Mutations in a minibinder against an SRPBCC family protein from Chloroflexota

The binder covers a surface of the target where helices, strands and loops bring together leucine and phenylalanine side chains, bordered by lysines and arginines. The target is an SRPBCC family protein from Chloroflexota, possibly a single domain of it, and the binder is a 65-residue miniprotein. Nothing here is measured experimentally: both the structures and the effects on binding are computed.

Target sequence: MPVIEIKTEVQLAGVSGKTIADFLLHCTDRDYQNWWPGTHLAWHTKRQSPGDTGNVVFFDEYVGKKRLKFEAVVVRYTPGKEIVWQMKKFVRLPVWLVIRFEDRGEGTVLTHVLKAGFPGVGRLLDRLLSLFFTPQFEKDMDEHARTEFKKLAAILG

Starting binder sequence: DDDDYLRLIIALFRLAIKAMAANGDDDDDDDDDDYYGDPGYSLGQAILAIGIFFLSDYINNKPKQ

This is the structural model for those sequences.
Amino acid sequence: MPVIEIKTEVQLAGVSGKTIADFLLHCTDRDYQNWWPGTHLAWHTKRQSPGDTGNVVFFDEYVGKKRLKFEAVVVRYTPGKEIVWQMKKFVRLPVWLVIRFEDRGEGTVLTHVLKAGFPGVGRLLDRLLSLFFTPQFEKDMDEHARTEFKKLAAILG
Amino acid sequence: DDDDYLRLIIALFRLAIKAMAANGDDDDDDDDDDYYGDPGYSLGQAILAIGIFFLSDYINNKPKQ
């Protein structure tokens, strides 16, 4: 049962999915910090791959009281539609962030899904991940995602 | 609490080493360029990844004193 999935859906006015995706893929530490001062501490590309699939980023931020400081790899990118990162530290970790866009009028519906767990062999270990992905963390992540993308739409809109 | 979490982390690394030895997982891949999509995990690799995730969480959120 426990593929961990924390889904947040938010309607953003005055901004397209392409505009948000371009910002995320080219985000620097200064961009990230200006986006949400005090909460967003660092985000920058460590390695650039052609077409952005394969980019490695470093990020450092708070979600609630939890500090998340990791690298991530863009494992899938569909321009204007979807970006998927997989968290890493030395090795790929069983945590992904999926952001999807569905443009509507002059805005977009953004879907933010944090997924944790292993496809296949590792699935039996998914229950251990619940020690990190507590109900409080799920609430904090949902609030975090809504807040951060409302802020971004205001900046970019 | 912190001691229990650290004991869990140590146990996970010990288990990962045992599982990798049983499966012959001695390939030393750097995953920052070589992974794309769903990489697939052996049991040892899955345990190692969870251990590293929890160790990172412990370090990132450890009180400074």
């Amino acid at each position: 049962m426990p593929v961990i999935e924390i889904k947040t859906e938010v309607q953003l006015a005055g901004v397209s999915g392409k505009t948000i995706a371009d910002f995320l893929l080219h985000c620097t530490d200064r961009d990230y910090q200006n986006w949400w001062p005090g909460t967003h501490l660092a985000w920058h590309t460590k390695r650039q791959s052609p077409g952005d699939t394969g980019n490695v980023v470093f990020f450092d931020e708070y979600v609630g009281k939890k500090r998340l400081k990791f690298e991530a790899v863009v494992v899938r990118y569909t321009p204007g539609k979807e970006i998927v990162w997989q968290m890493k530290k030395f090795v790929r970790l069983p945590v992904w962030l999926v952001i999807r866009f569905e443009d509507r009028g002059e805005g977009t519906v953004l879907t933010h899904v944090l997924k944790a767990g292993f496809p296949g062999v590792g699935r039996l270990l998914d229950r251990l991940l619940s020690l990190f992905f507590t109900p409080q963390f799920e609430k904090d992540m949902d609030e975090h995602a809504r807040t951060e993308f409302k802020k971004l739409a205001a900046i970019l809109g | 609490d912190d001691d229990d979490y650290l004991r869990l982390i140590i146990a996970l690394f010990r288990l990962a080493i045992k599982a990798m030895a049983a499966n012959g997982d001695d390939d030393d891949d750097d995953d920052d360029d070589d992974y794309y999509g769903d990489p697939g995990y052996s049991l040892g690799q899955a345990i190692l990844a969870i251990g590293i995730f929890f160790l990172s969480d412990y370090i990132n959120n450890k009180p400074k004193q």

Each step mutates the template, meaning the best design so far, and is compared with it. Mutated residues always belong to the binder, and the partners they contact belong to the target.

Step 1 changes Ile47 to Leu and Asn60 to Asp, both in the binder's second helix. Ile47 only grazes target Leu125, and Asn60 hydrogen-bonds to the backbone of Lys69. Predicted binding is improved, and both mutations enter the template. Leu47 now rests against Leu125, while Asp60 lies against Lys69 and forms a salt bridge with Lys89. Closer hydrophobic fit and charge pairing may each help, but their shares cannot be separated.

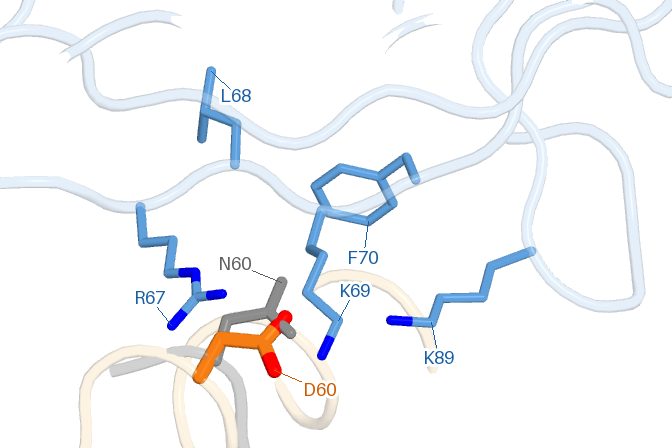
Asn60 to Asp near target Lys69 and Lys89, with the old side chain in gray, the new one in orange and target residues in blue. These views use one predicted model apiece and draw its polar contacts as dashes; the description keeps to bonds found in a majority of the models.

Step 2 takes Asp57 to Phe in the same helix. The aspartate forms a salt bridge with target Lys66 and touches Phe132. Predicted affinity falls. Phe57 reaches both residues but cannot pair with the lysine's charge, which probably accounts for the loss.

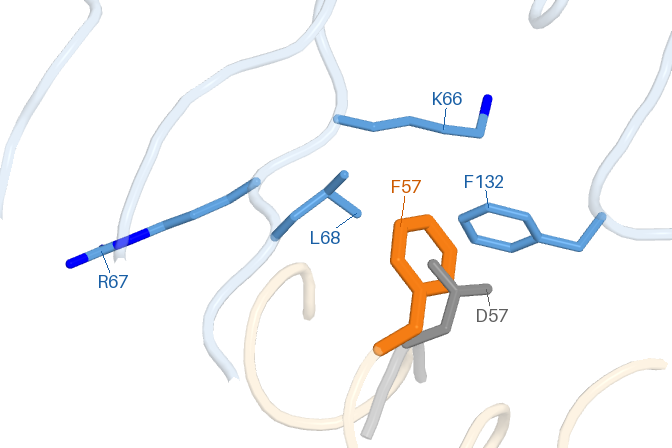
Asp57 to Phe beside target Lys66 and Phe132.

In step 3, the mutation is Phe53 to Asn. This helical residue sits among target Phe70, Leu93, Val95, Leu129, Phe132 and Phe133. Predicted binding is greatly reduced, and the binder can no longer be placed with confidence. A small polar amide is presumably unable to fill this hydrophobic pocket.

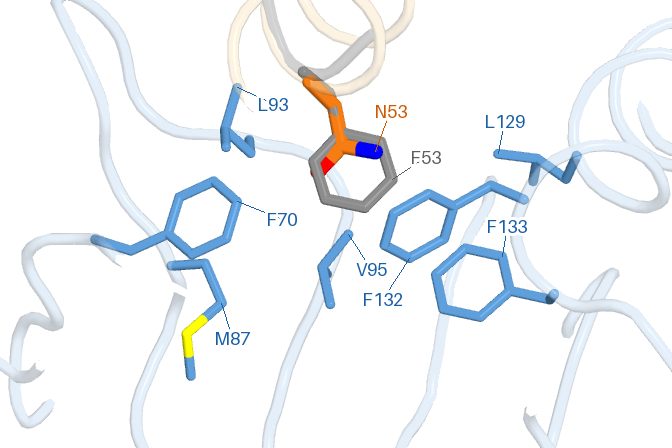
Phe53 to Asn amid target Phe70, Leu93, Val95, Leu129, Phe132 and Phe133.

Step 4 combines Leu12 to Glu with Asn61 to Leu. Leu12, in the first helix, brushes target Leu128. Asn61, just past the second helix, touches Lys66 and Arg67 and hydrogen-bonds to the Arg67 backbone. The pair is predicted to diminish binding sharply, and no reliable binding arrangement emerges. Leucine cannot make that side-chain hydrogen bond, and glutamate may disturb hydrophobic packing; either could be responsible.

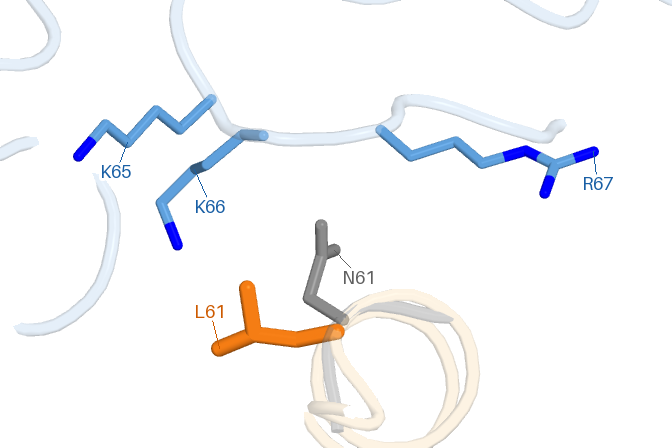
Asn61 to Leu near target Lys65, Lys66 and Arg67.

Step 5 introduces Ser56 to Ile and Asn61 to Asp. Helical Ser56 contacts target Phe70 and Lys89, and Asn61 holds the Arg67 backbone. Predicted binding is reduced. Ile56 keeps both partners, but Asp61 has no lasting contact, and the binder shifts so that its Phe53 leaves target Phe70. Added bulk or the lost hydrogen bond could underlie the shift.

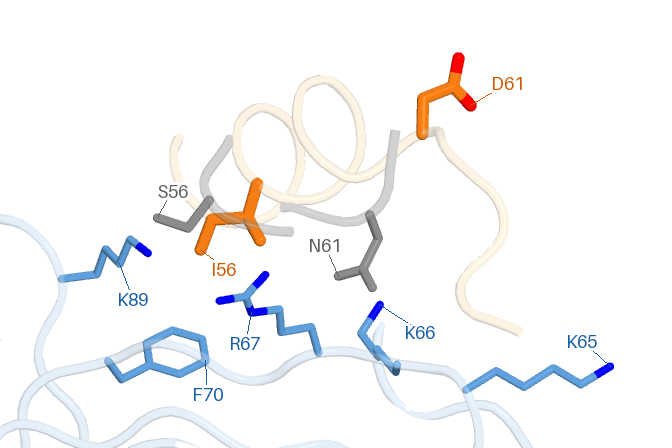
Ser56 to Ile and Asn61 to Asp near target Lys66, Arg67, Phe70 and Lys89.

Step 6 makes one mutation, Asn61 to Ser, at the contact with target Lys66 and Arg67. Predicted affinity falls. Serine scarcely reaches either residue and loses the backbone hydrogen bond, suggesting that being polar is not enough at this position.

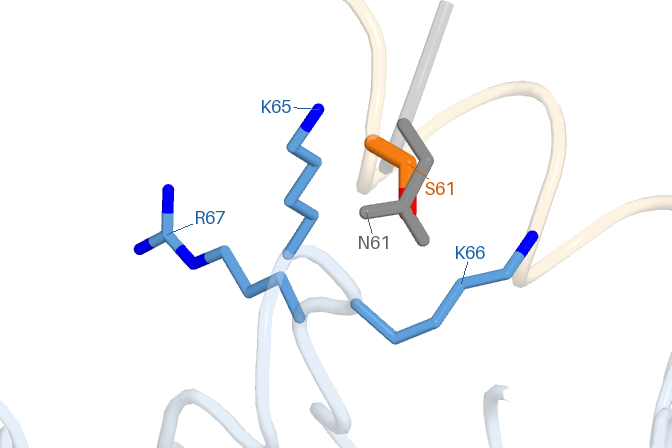
Asn61 to Ser beside target Lys66 and Arg67.

Step 7 pairs Leu47 to Trp with Asp60 to Glu. Leu47 rests on target Leu125, while Asp60 touches Lys69 and pairs with Lys89. Predicted affinity falls steeply. Trp47 extends to Leu128, but Glu60 loses the salt bridge and binder Phe53 loses target Leu93. The larger side chains may disturb the seating of the helix, although neither is tested alone.

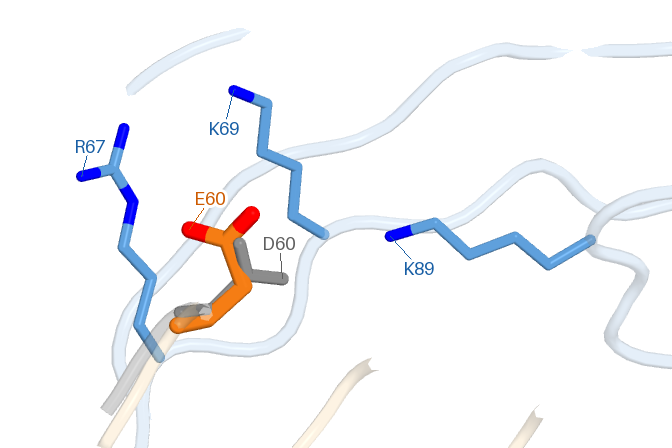
Asp60 to Glu near target Arg67, Lys69 and Lys89.

In step 8, the mutations are Leu43 to Met and Ala46 to Pro, early in the second helix. Leu43 grazes target Leu125, and Ala46 lies on Phe118. Predicted binding is essentially unchanged, so the template stays. Met43 reaches Val121 and Pro46 adds Gly122, while binder Tyr41 loses its contacts with target Phe118 and the Arg92 backbone. The gains and losses may cancel.

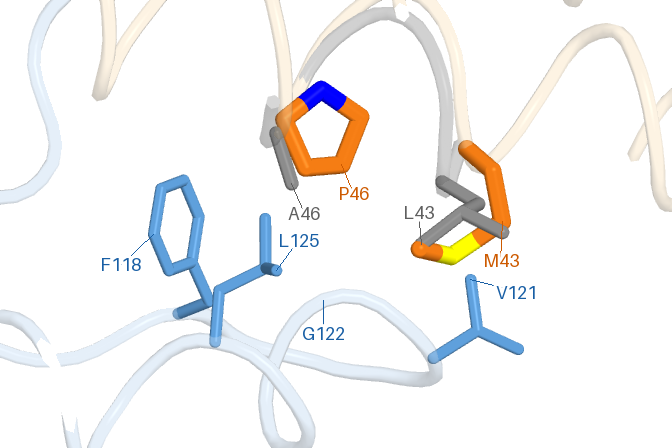
Leu43 to Met and Ala46 to Pro near target Phe118, Val121, Gly122 and Leu125.

Step 9 joins Leu43 to Val with Asn61 to Asp. Leu43 has only its faint contact with target Leu125, and Asn61 lies against Lys66 and Arg67. Predicted binding is strongly reduced. Val43 has no stable partner, yet Asp61 keeps the backbone hydrogen bond and gains a salt bridge with Lys66. These contacts do not explain so large a drop.

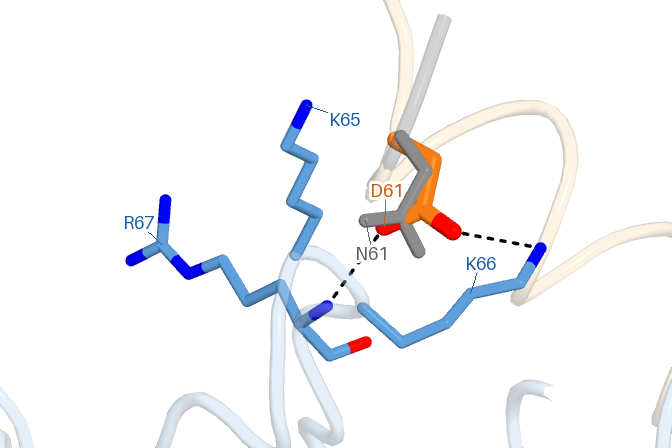
Asn61 to Asp beside target Lys66 and Arg67.

Step 10 changes Leu47 to Lys, opposite target Leu125. The mutation is predicted to diminish binding. Lysine still touches Leu125, but binder Phe53 loses target Leu129. A charged group is probably a poor match for this nonpolar stretch of target helix.

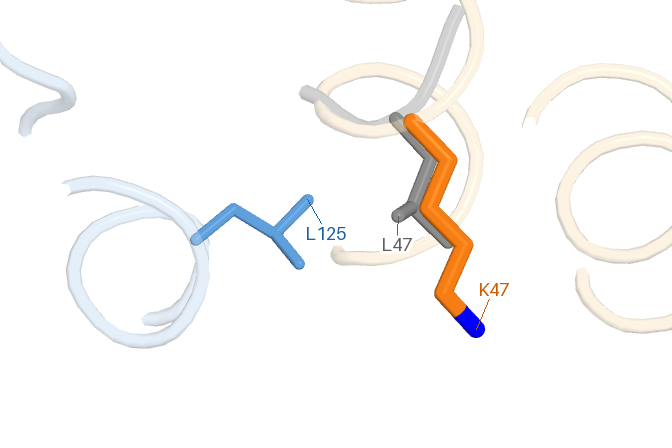
Leu47 to Lys beside target Leu125.

Step 11 brings together Asp38 to Pro and Ile50 to Val. Asp38, in the loop before the second helix, touches target Pro119, and helical Ile50 contacts Phe118 and Leu125. Predicted affinity stays about level, and neither mutation is kept. Pro38 makes only slight contact with Pro119, while Val50 retains both partners, so a somewhat smaller hydrophobic residue appears tolerable there.

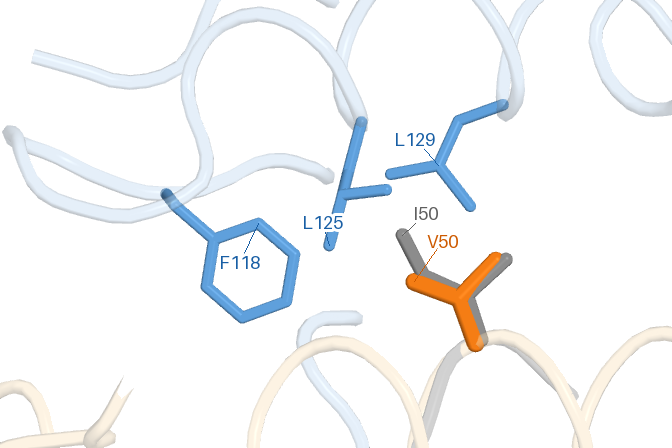
Ile50 to Val near target Phe118, Leu125 and Leu129.

Step 12 alters that loop with Gly37 to Ile and Tyr41 to Val. Gly37 skims target Trp96. Tyr41 lies on Phe118 and hydrogen-bonds to Gln86 and the Arg92 backbone. Predicted binding is reduced. Ile37 just reaches Arg92, and Val41 has no persistent contact. Removing the tyrosine's ring and hydroxyl is a likely cause, though replacing a flexible glycine may also matter.

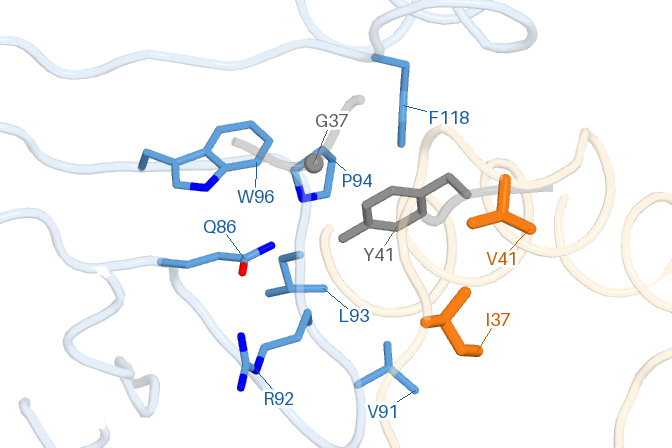
Gly37 to Ile and Tyr41 to Val near target Gln86, Arg92, Trp96 and Phe118.

Step 13 consists of Asp33 to Glu and Lys62 to Pro, at loop positions without steady target contacts. Predicted affinity rises, and this design becomes the template. Glu33 only brushes Pro119 and Pro62 has no stable partner, but binder Asp34 and Tyr35 now settle on target Trp96, with Tyr35 also reaching Pro2. The benefit may be indirect, through loop positioning, and cannot be assigned to either mutation.

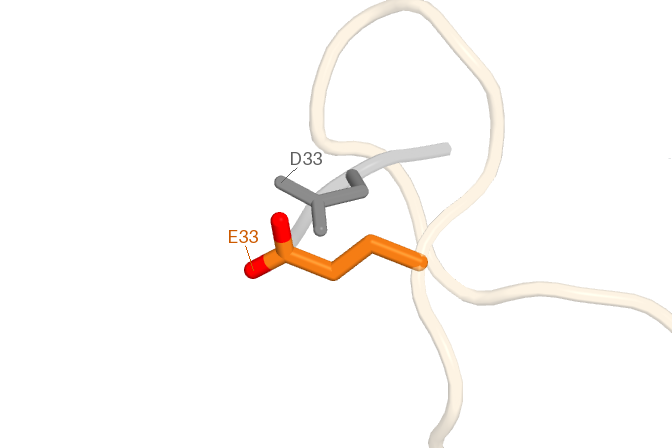
Asp33 to Glu, with no target residue near enough to be drawn.

Step 14 takes Asp38 to Gln. In the current template, this aspartate forms a salt bridge with target Arg92. The mutation is predicted to boost binding and is carried forward. Gln38 hydrogen-bonds to Arg92 and lies against it and Val75, while binder Tyr35 and Ala49 gain target Phe118, and Tyr41 gains Pro119. The longer, neutral side chain seems to seat the loop well enough to outweigh the lost charge pair.

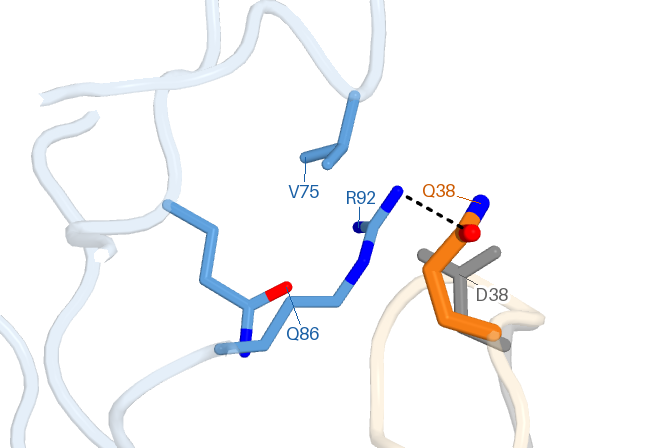
Asp38 to Gln near target Val75, Gln86 and Arg92.

In step 15, the mutations are Tyr35 to Ile and Tyr41 to Phe. Tyr35 touches target Met1, Pro2, Trp96, Phe118 and Pro119 and hydrogen-bonds to the Phe118 backbone. Tyr41 contacts Phe118 and Pro119 and hydrogen-bonds to Gln86 and the backbones of Arg92 and Leu93. Predicted affinity falls. Ile35 touches Pro2, Trp96 and Lys115, and Phe41 touches Arg92, Leu93, Pro94 and Phe118, but the tyrosines' hydrogen bonds are gone. Nonpolar contact alone apparently does not replace them.

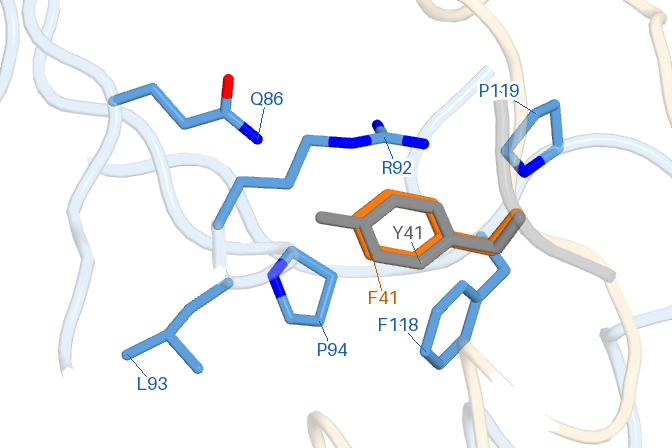
Tyr41 to Phe near target Gln86, Arg92, Leu93 and Phe118.

Step 16 combines Leu47 to Arg with Ile52 to Arg in the second helix. Leu47 rests on target Leu125, and Ile52 on Lys89, Phe90 and Val91. Predicted binding is greatly reduced. Both arginines keep the hydrophobic partners, but Arg52 loses Lys89. Placing positive charges against nonpolar residues and near a lysine is plausibly costly.

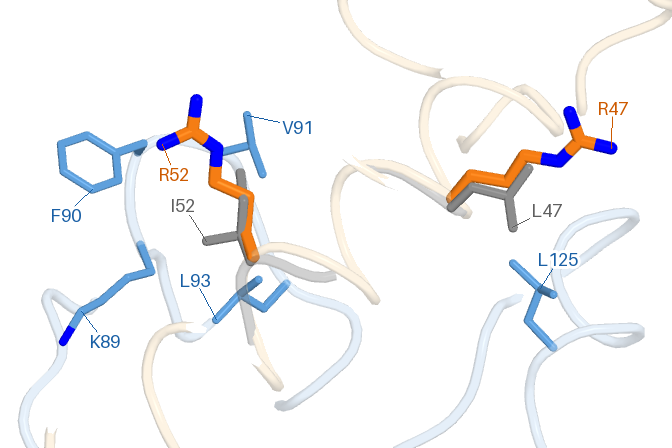
Leu47 to Arg and Ile52 to Arg near target Lys89, Phe90, Val91 and Leu125.

The best design is the template from step 14, carrying Asp33 to Glu, Asp38 to Gln, Ile47 to Leu, Asn60 to Asp and Lys62 to Pro. Its predicted binding is greatly improved over the start, and its interface is modelled with confidence.

Final binder sequence: DDDDYLRLIIALFRLAIKAMAANGDDDDDDDDEDYYGQPGYSLGQALLAIGIFFLSDYIDNPPKQ

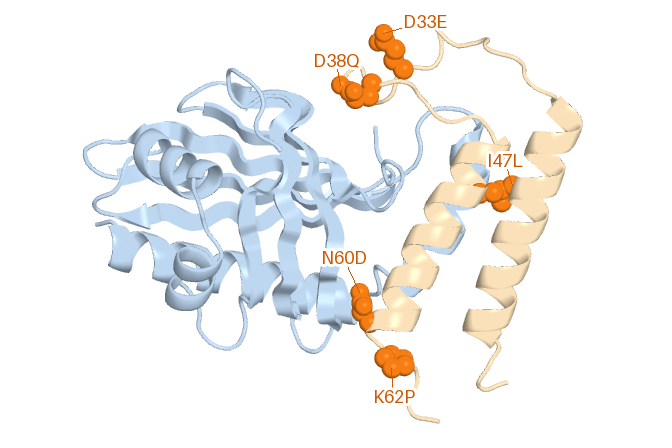
The final complex, with the target in pale blue, the binder in pale orange and side chains that differ from the start as orange spheres.

For this target, the predictions favor a hydrophobic helix face with polar contacts at either end. Binder Phe53 fills the pocket around target Phe70 and Phe132, supported by aliphatic residues: Leu47, Ile52, and Ile or perhaps Val at position 50. Toward the target's basic edge, they favor Asp57 paired with Lys66, Asn61 bonded to the Arg67 backbone, and Asp60 beside Lys69, although its salt bridge to Lys89 is absent from the final model. In the binder's loop, they favor Gln38 against target Arg92, and tyrosines at positions 35 and 41 that offer both a ring and a hydroxyl. They disfavor a small polar residue at 53, positive charge on the hydrophobic face, removing the charge at 57, and replacing Asn61 or the two tyrosines.